The binder, a nanobody, covers a surface of loops and neighbouring strands on a phosphomevalonate dehydratase small subunit-like domain-containing protein from Alphaproteobacteria. All structures and binding effects described here, however plausible, are computed and not measured.

Target sequence: MTEGSRWSARALVRGLAEGPAMVSGTALSFLGDLDIRTGRVVGASSDLAGRVVAGRVLVLPETRGSAGAWRFLYQLKVHGTHPAALVLRTLPDPSVVQGAILSEVPVVMPSDAGFWDAIRDGEILRVDGDAACVAQNSNG

Starting binder: QVQLQESGGGLVQAGGSLRLSCAASGSLSKYPIVGWYRQAPGKQREFVAISLPLATDYAGSVKGRFTISRDNAKNTVYLQMNSLEPEDTAVYYCNVRRGSLFYWGQGTQVTVSA

A model of the two together, with the target as the first chain:
Amino acid sequence: MTEGSRWSARALVRGLAEGPAMVSGTALSFLGDLDIRTGRVVGASSDLAGRVVAGRVLVLPETRGSAGAWRFLYQLKVHGTHPAALVLRTLPDPSVVQGAILSEVPVVMPSDAGFWDAIRDGEILRVDGDAACVAQNSNG
Amino acid sequence: QVQLQESGGGLVQAGGSLRLSCAASGSLSKYPIVGWYRQAPGKQREFVAISLPLATDYAGSVKGRFTISRDNAKNTVYLQMNSLEPEDTAVYYCNVRRGSLFYWGQGTQVTVSA
């Protein structure tokens, strides 16, 4: 197995998670873009439309949400359809952070520009909110 | 802790089919999320398929050709692989997940010849 790269990140929500990257160039709304029961992206303007976020490391330019976003993220957790982690380019709404804390979903913002050039959809990422980093290639 | 063992890999001509099996040492019903991943030589391990109680999803490159399924009574996860292409050549790994806990199999080689 080839050793992968490791990138520094600002940790917004602590915890360790691993999963296949789901890379998007569009915003994702936890209020309107997801079917809570399936984890499927139903928002038609999302470039993730039709895909299932369960257990994925979501790599997003931004999230959209309002004061109610924490409820939706928590409902995903209750149904077991929540993402494994969030990797964000921009600072999320505080309600998304609140929901991620309640749902035990680590949230990080890579500070290393190399991450954004290197990441590929479907590759395994490890998000470490305690060590404030993101790494690729699980060695098992 | 569960142990996973894949089988059913081998050499197949392009256009052919294979069915991979992944036997779990314990109760598979404990793991609502099951999946298949693959790693080609010199590449990172990548997502192939995922199954959860009310949804399935696939990598775009295999959608329509591969089907994931599970049989909890037999503690087995399956990957039916049809219309195989040389680009599908890889070691295939099954994976089960409950929350933050992940368990990987040992892998089975699939080789698709032109």

Numbering runs sequentially along each chain, without an antibody scheme. The binder's framework rests on the target's strands around Pro20 and Ile124. Its CDR2 loop follows target residues Arg37 to Arg40 and Arg51 to Ala54, while CDR3 reaches target Glu18 and Gly55.

All changes are in the binder. Each mutant is made from and compared with the reference, the best design so far, which is initially the starting binder.

## Mutant 1

Problem: Predict the effect of Leu54His+Arg97Gln+Phe102Ala on complex formation.

Solution: Complex formation is predicted to be strongly disfavoured. In CDR2, Leu54 lies against target Arg37, which histidine only brushes. In CDR3, Gln97 still hydrogen-bonds to the backbone of target Glu18, but the small Ala102 hardly reaches that residue. Losing nonpolar contact in both loops may explain the result.

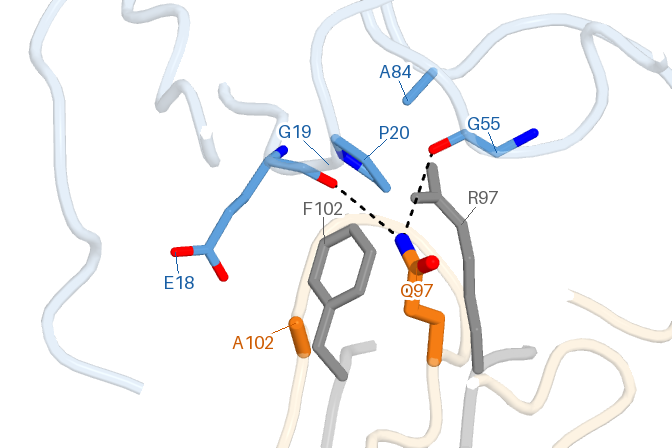
Arg97Gln and Phe102Ala near target Glu18 and Gly55, with old side chains in gray, new ones in orange and target residues in blue. Each close-up shows one of several predicted models, with close polar atoms joined by dashes; only those that persist from model to model count as bonds in the text.

## Mutant 2

Problem: After Thr56Val+Arg97Lys, does binding go down?

Solution: Yes, predicted binding falls sharply. Val56 keeps the backbone hydrogen bond to target Arg40. Lys97 loses arginine's contacts with target Glu18 and Gly55 and only grazes Ala84, so positive charge alone seems insufficient here. In the framework, Trp104 gains contact with target Gly140, but Arg45 loses its backbone bond to target Ile124.

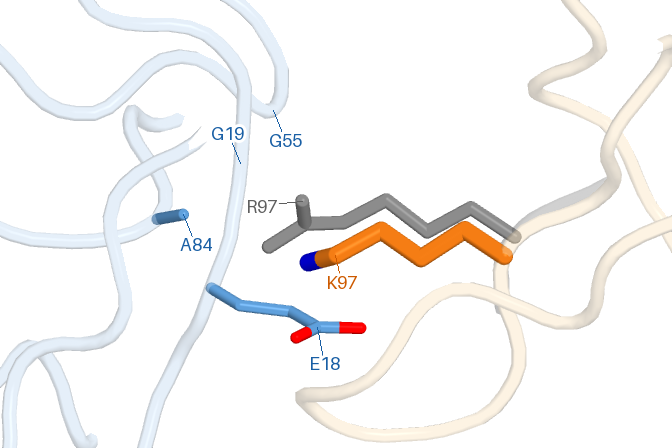
Arg97Lys near target Glu18, Gly55 and Ala84.

## Mutant 3

Problem: Does Gly99Asn+Ser100Gly+Phe102Gln improve binding, or is it a liability?

Solution: It is predicted to be a serious liability. No reliable binding arrangement emerges. Of these CDR3 residues, only Phe102 has a steady partner in the reference, target Glu18. Losing its ring or altering the loop's flexibility could be responsible.

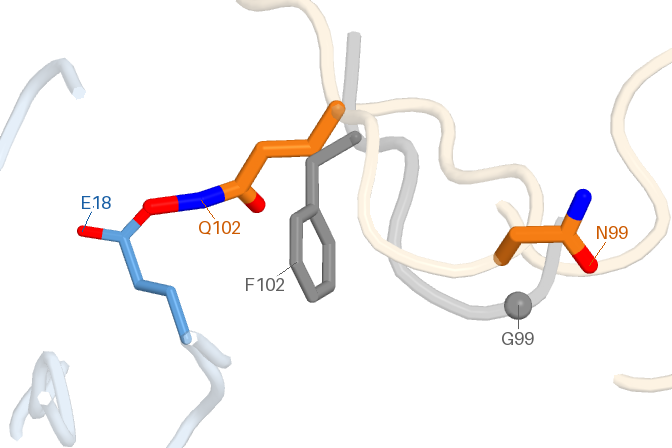
Phe102Gln and Gly99Asn with target Glu18.

## Mutant 4

Problem: Does Ile33Leu+Ser100Ala reduce the binder's affinity?

Solution: No, predicted affinity increases. In CDR1, Ile33 barely reaches target Ala54, whereas Leu33 settles against it, and binder Ile50 gains contact with target Val52. Position 100 makes no steady contact either way. A closer fit on this small hydrophobic patch may be the benefit. Both changes enter the reference.

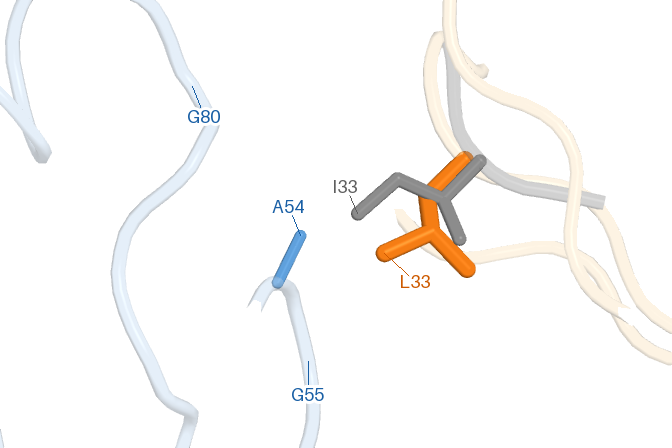
Ile33Leu near target Ala54, Gly55 and Gly80.

## Mutant 5

Problem: Predict how Arg97Val+Arg98Lys affects complex formation.

Solution: The prediction is strongly unfavourable. Arg97 donates hydrogen bonds to the backbone of target Glu18 and Gly55. Valine is short, has no side-chain donor and loses touch with the target. Position 98 has no steady contact before or after, making position 97 the likelier cause.

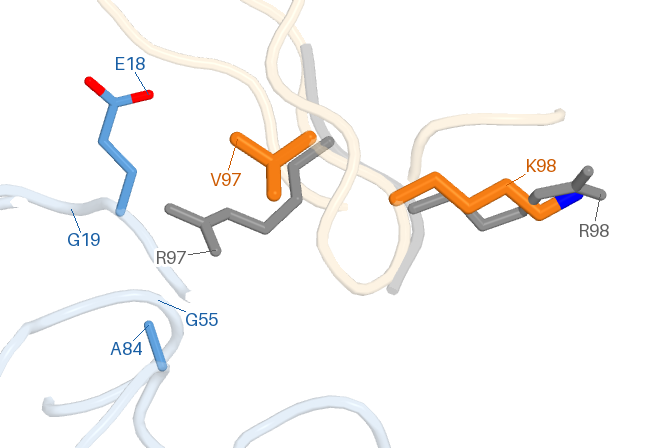
Arg97Val and Arg98Lys with target Glu18, Gly55 and Ala84.

## Mutant 6

Problem: Is binding weaker after Leu52Ile+Leu54Phe+Phe102Tyr?

Solution: Yes, it is predicted to be much weaker. The three positions keep their respective target partners, Ala54, Arg37 and Glu18, although binder Ile50 loses target Val52. These contacts do little to explain so large a drop.

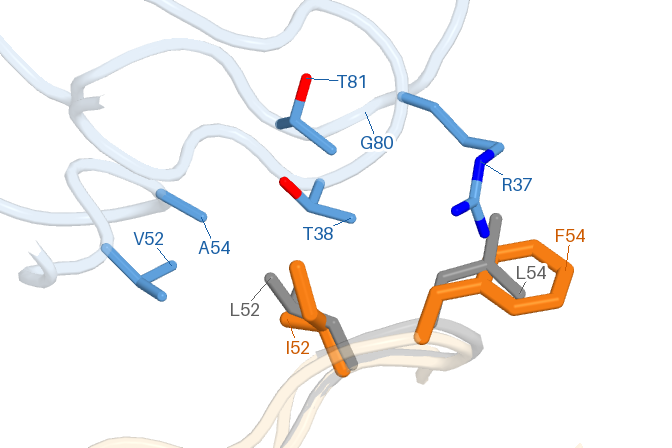
Leu52Ile and Leu54Phe near target Arg37, Val52 and Ala54.

## Mutant 7

Problem: Is Leu33Ser+Phe102Tyr a help or a liability?

Solution: It is a predicted liability. Small, polar Ser33 gives up leucine's contact with target Ala54, while Tyr102 stays against target Glu18. Binder Ile50, Arg97 and Trp104 also lose contacts with target Val52, Glu18 and Ile124, respectively. Removing hydrophobic bulk from CDR1 may loosen the wider interface.

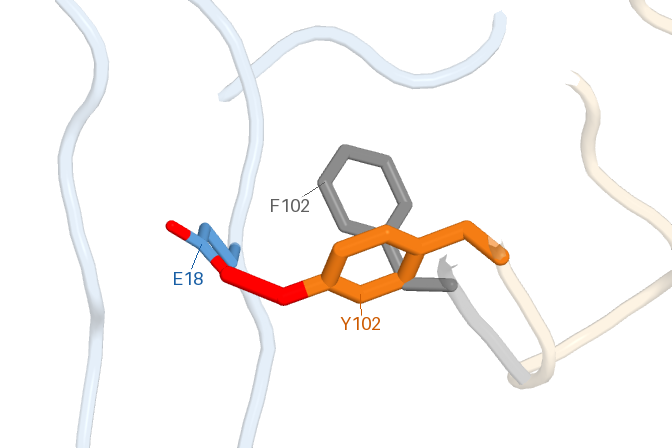
Phe102Tyr beside target Glu18.

## Mutant 8

Problem: Does Leu33Phe+Asp57Tyr+Arg97Tyr lower affinity?

Solution: Yes, predicted affinity drops steeply. The binder has no dependable placement. In the reference, Leu33 meets target Ala54, while Asp57 and Arg97 hydrogen-bond to the target's backbone. Three aromatic rings may crowd these sites or disrupt the bonds.

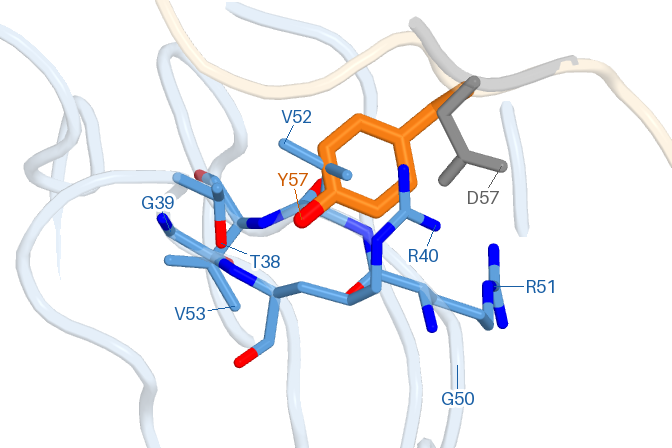
Asp57Tyr near target Arg40, Arg51 and Val52, with the mutant laid onto the reference's pose.

## Mutant 9

Problem: Predict the outcome of Leu52Val+Asp57Asn for the complex.

Solution: The complex is predicted to be strongly disfavoured. Its arrangement becomes uncertain. Valine shortens the side chain that meets target Ala54. Asparagine keeps aspartate's size but removes a negative charge near target Arg51. Either change could undermine CDR2.

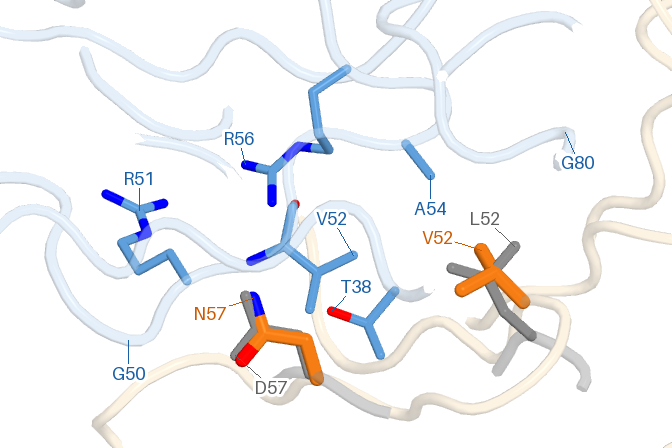
Asp57Asn and Leu52Val near target Arg51, Val52, Ala54 and Arg56.

## Mutant 10

Problem: After Leu52Arg+Leu54Trp+Arg97Leu, does binding decline?

Solution: Yes, the computed decline is large. No trustworthy pose is found. Arg52 puts a charge where leucine meets target Ala54, Trp54 adds bulk where leucine meets target Arg37, and Leu97 cannot supply arginine's hydrogen bonds. All three are plausible costs.

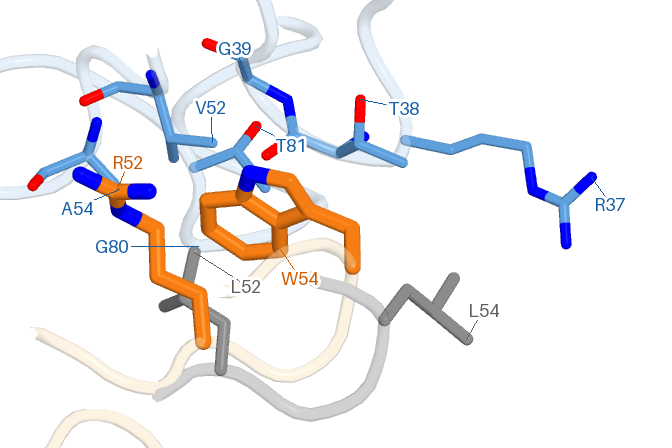
Leu52Arg and Leu54Trp near target Arg37 and Ala54, with the mutant laid onto the reference's pose.

## Mutant 11

Problem: Does Leu52Gly+Asp57Val improve binding or hinder it?

Solution: It is expected to hinder binding severely. The binder's position is again unresolved. Glycine removes the side chain covering target Ala54, and valine lacks the carboxylate that bonds to the backbone of target Val52. CDR2 probably loses two supports at once.

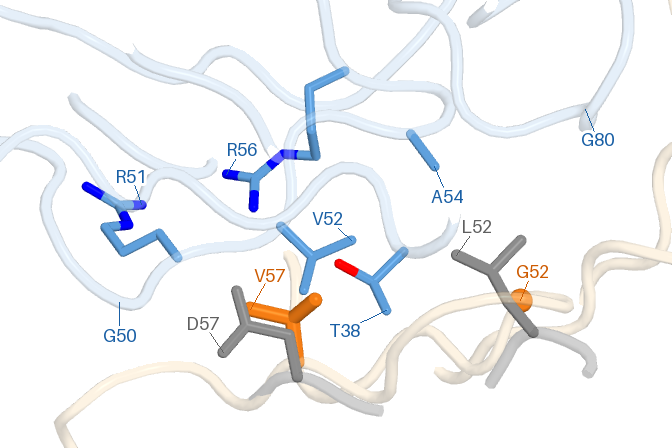
Asp57Val and Leu52Gly near target Arg51, Val52 and Ala54, with the mutant laid onto the reference's pose.

## Mutant 12

Problem: Does Pro32Asn+Arg98Lys+Ala100Gly reduce affinity?

Solution: No, affinity is predicted to rise. Pro32 has no steady partner, but the amide of Asn32 lets CDR1 hydrogen-bond to the backbone of target Gly80. Positions 98 and 100 remain without steady contacts. The new bond is a plausible explanation, though it is not tested alone. All three changes enter the reference.

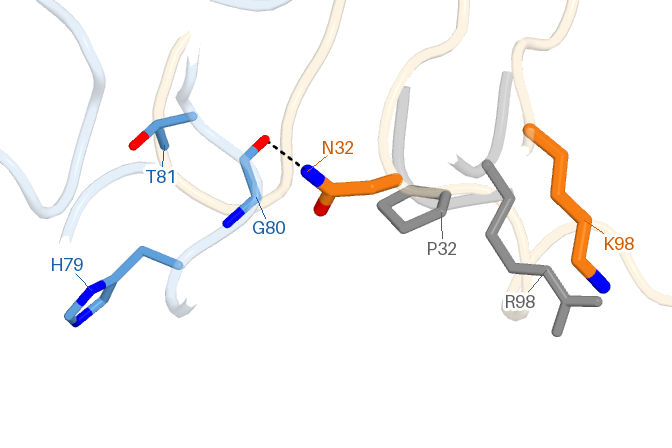
Pro32Asn and Arg98Lys with target His79, Gly80 and Thr81.

## Mutant 13

Problem: Predict what Leu33Phe+Ile50Phe+Ala55Val does to complex formation.

Solution: Formation is predicted to be heavily disfavoured. No convincing arrangement remains. In the reference, Leu33 and Ile50 both lie by target Ala54, and Ala55 fits against target Thr38. Every change adds bulk, which may exceed the available room.

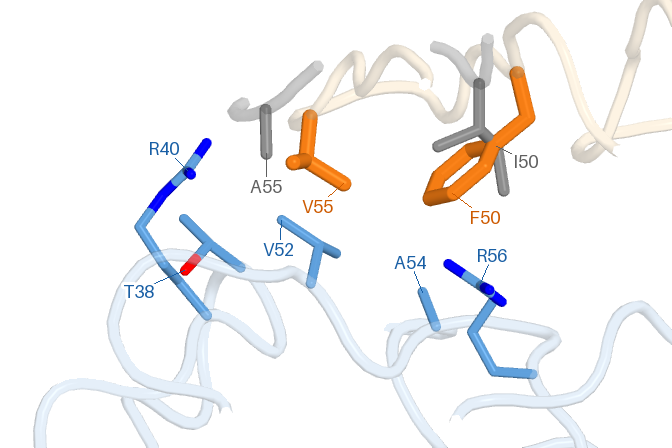
Ala55Val and Ile50Phe near target Thr38, Val52 and Ala54.

## Mutant 14

Problem: After Leu33Ile+Gly100Lys, does binding go down?

Solution: No, predicted binding goes up. Ile33 keeps the contact with target Ala54, and Lys100 just reaches target Glu104, perhaps adding a weak charge attraction. Binder Arg45 regains its backbone bond to target Ile124, while Arg97 loses its bond to target Gly55 and Phe102 loses contact with target Gly19. These mixed shifts identify no single cause. Both changes enter the reference.

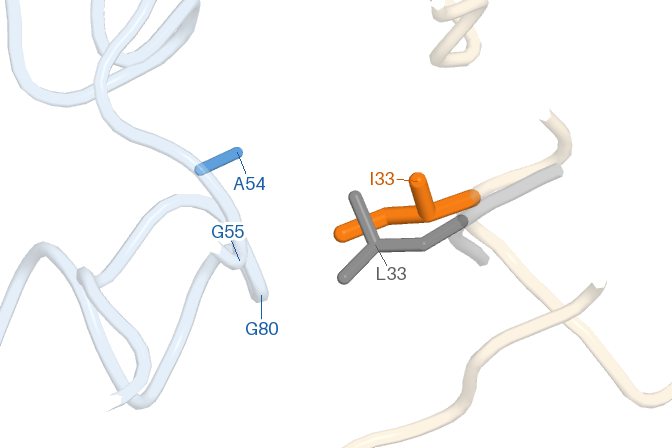
Leu33Ile near target Ala54, Gly55 and Gly80.

## Mutant 15

Problem: Is Asn32Thr+Ile50Phe+Leu54Gln an improvement or a liability?

Solution: It is a major predicted liability. Shorter Thr32 loses the bond to target Gly80, Phe50 shifts from target Val52 to Pro20 and Arg56, and polar Gln54 only skims target Arg37. Binder Arg45 also loses its backbone bond to target Ile124. These losses appear to outweigh binder Asp57's new salt bridge with target Arg56 and Arg97's restored bond to target Gly55.

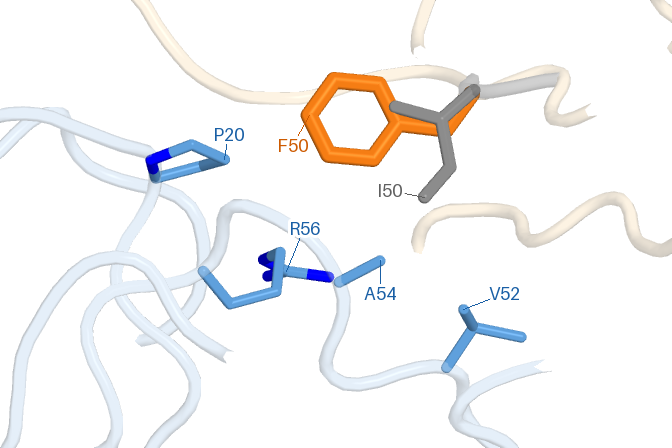
Ile50Phe among target Pro20, Val52, Ala54 and Arg56.

## Mutant 16

Problem: Does Leu54Phe+Asp57Asn weaken affinity?

Solution: Yes, computed affinity falls greatly. The binder cannot be placed reliably. Phenylalanine enlarges the residue facing target Arg37, and asparagine neutralizes the one facing target Arg51. Mutant 6 retains a pose with Phe54, whereas both Asn57 mutants lack one, which casts suspicion on the lost charge.

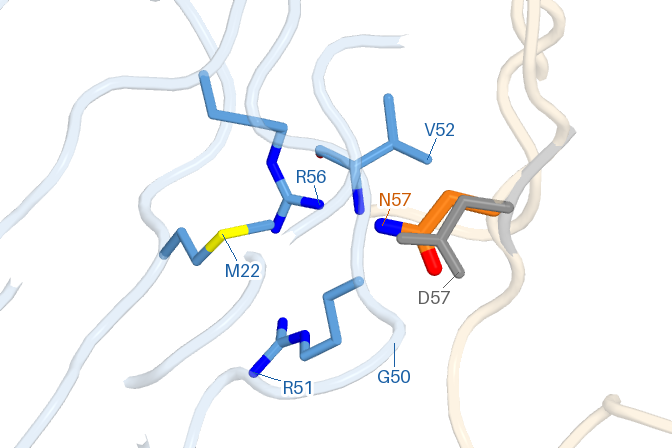
Asp57Asn near target Arg51, Val52 and Arg56, with the mutant laid onto the reference's pose.

## Mutant 17

Problem: Predict the effect of Ala55Tyr+Asp57Glu on complex formation.

Solution: A strongly unfavourable effect is predicted. Tyr55 leaves target Thr38 to touch Val52 and hydrogen-bond to the backbone of Gly50. Longer Glu57 forms salt bridges with target Arg51 and Arg56 but gives up the backbone bond to Val52. Binder Leu52 and Leu54 gain contacts, while Ile50 loses target Val52 and Thr56 loses its bond to target Arg40. The original seating of CDR2 seems worth more than the new interactions.

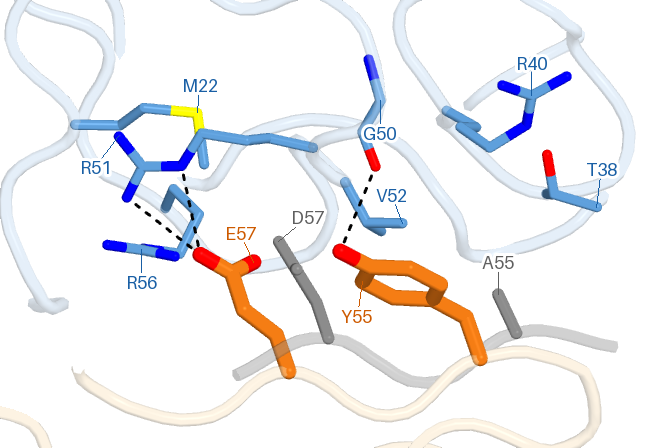
Asp57Glu and Ala55Tyr near target Thr38, Gly50, Arg51 and Arg56.

## Mutant 18

Problem: Does binding fall after Arg97Gln+Phe102Leu?

Solution: Yes, it is predicted to fall. Leu102 still rests on target Glu18, but Gln97 loses the backbone bond there and makes only glancing contacts, perhaps through its shorter reach. Binder Asn32 also loses its bond to target Gly80, and Arg45 parts from target Ile124.

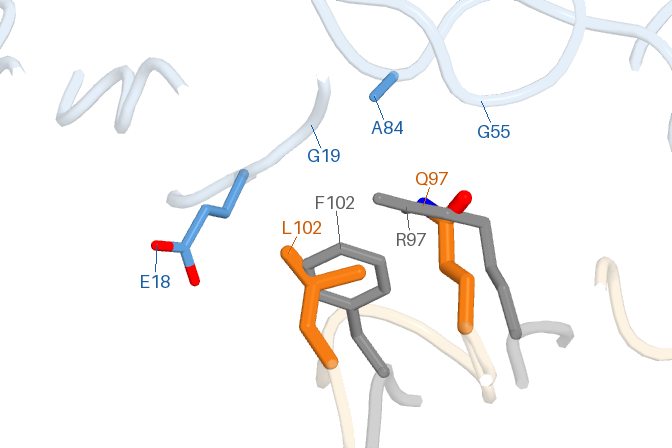
Arg97Gln and Phe102Leu near target Glu18, Gly55 and Ala84.

## What the target wants

The best design is mutant 14: QVQLQESGGGLVQAGGSLRLSCAASGSLSKYNIVGWYRQAPGKQREFVAISLPLATDYAGSVKGRFTISRDNAKNTVYLQMNSLEPEDTAVYYCNVRKGKLFYWGQGTQVTVSA

It differs from the start by Pro32Asn+Arg98Lys+Ser100Lys, with position 33 back at isoleucine. Its predicted binding is far better than the starting binder's, and its interface is modelled with confidence.

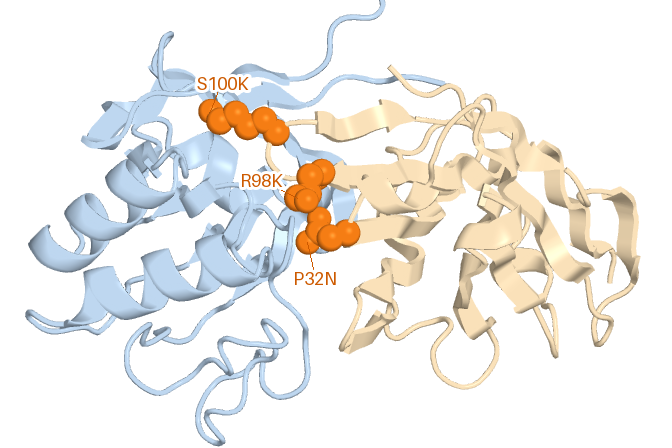
The whole final complex, with the target in pale blue, the binder in pale orange and side chains that differ from the start as orange spheres.

Every mutant combines changes, so preferences at single positions are inferences. The predictions favour a closely fitted CDR2: medium aliphatic Ile50, Leu52 and Leu54 against target Val52, Ala54 and Arg37, and small Ala55 against target Thr38. Binder Thr56 supplies a backbone bond to target Arg40, and short, acidic Asp57 bonds to the backbone of target Val52.

In CDR1, they favour the hydrogen-bonding Asn32 by target Gly80, and isoleucine or leucine at 33 against target Ala54. In CDR3, they favour the long donor Arg97 and aromatic Phe102 at target Glu18, while positions 98 and 100 tolerate variation. Framework residues Tyr37, Gln44, Arg45, Phe47 and Trp104, never varied, cover the target's strands around Pro20 and Ile124.

The predictions argue against replacing binder Arg97, neutralizing or lengthening Asp57, adding bulk at 33, 50 or 55, and exchanging the CDR2 leucines. Extra salt bridges are not predicted to rescue a design that disturbs this fit.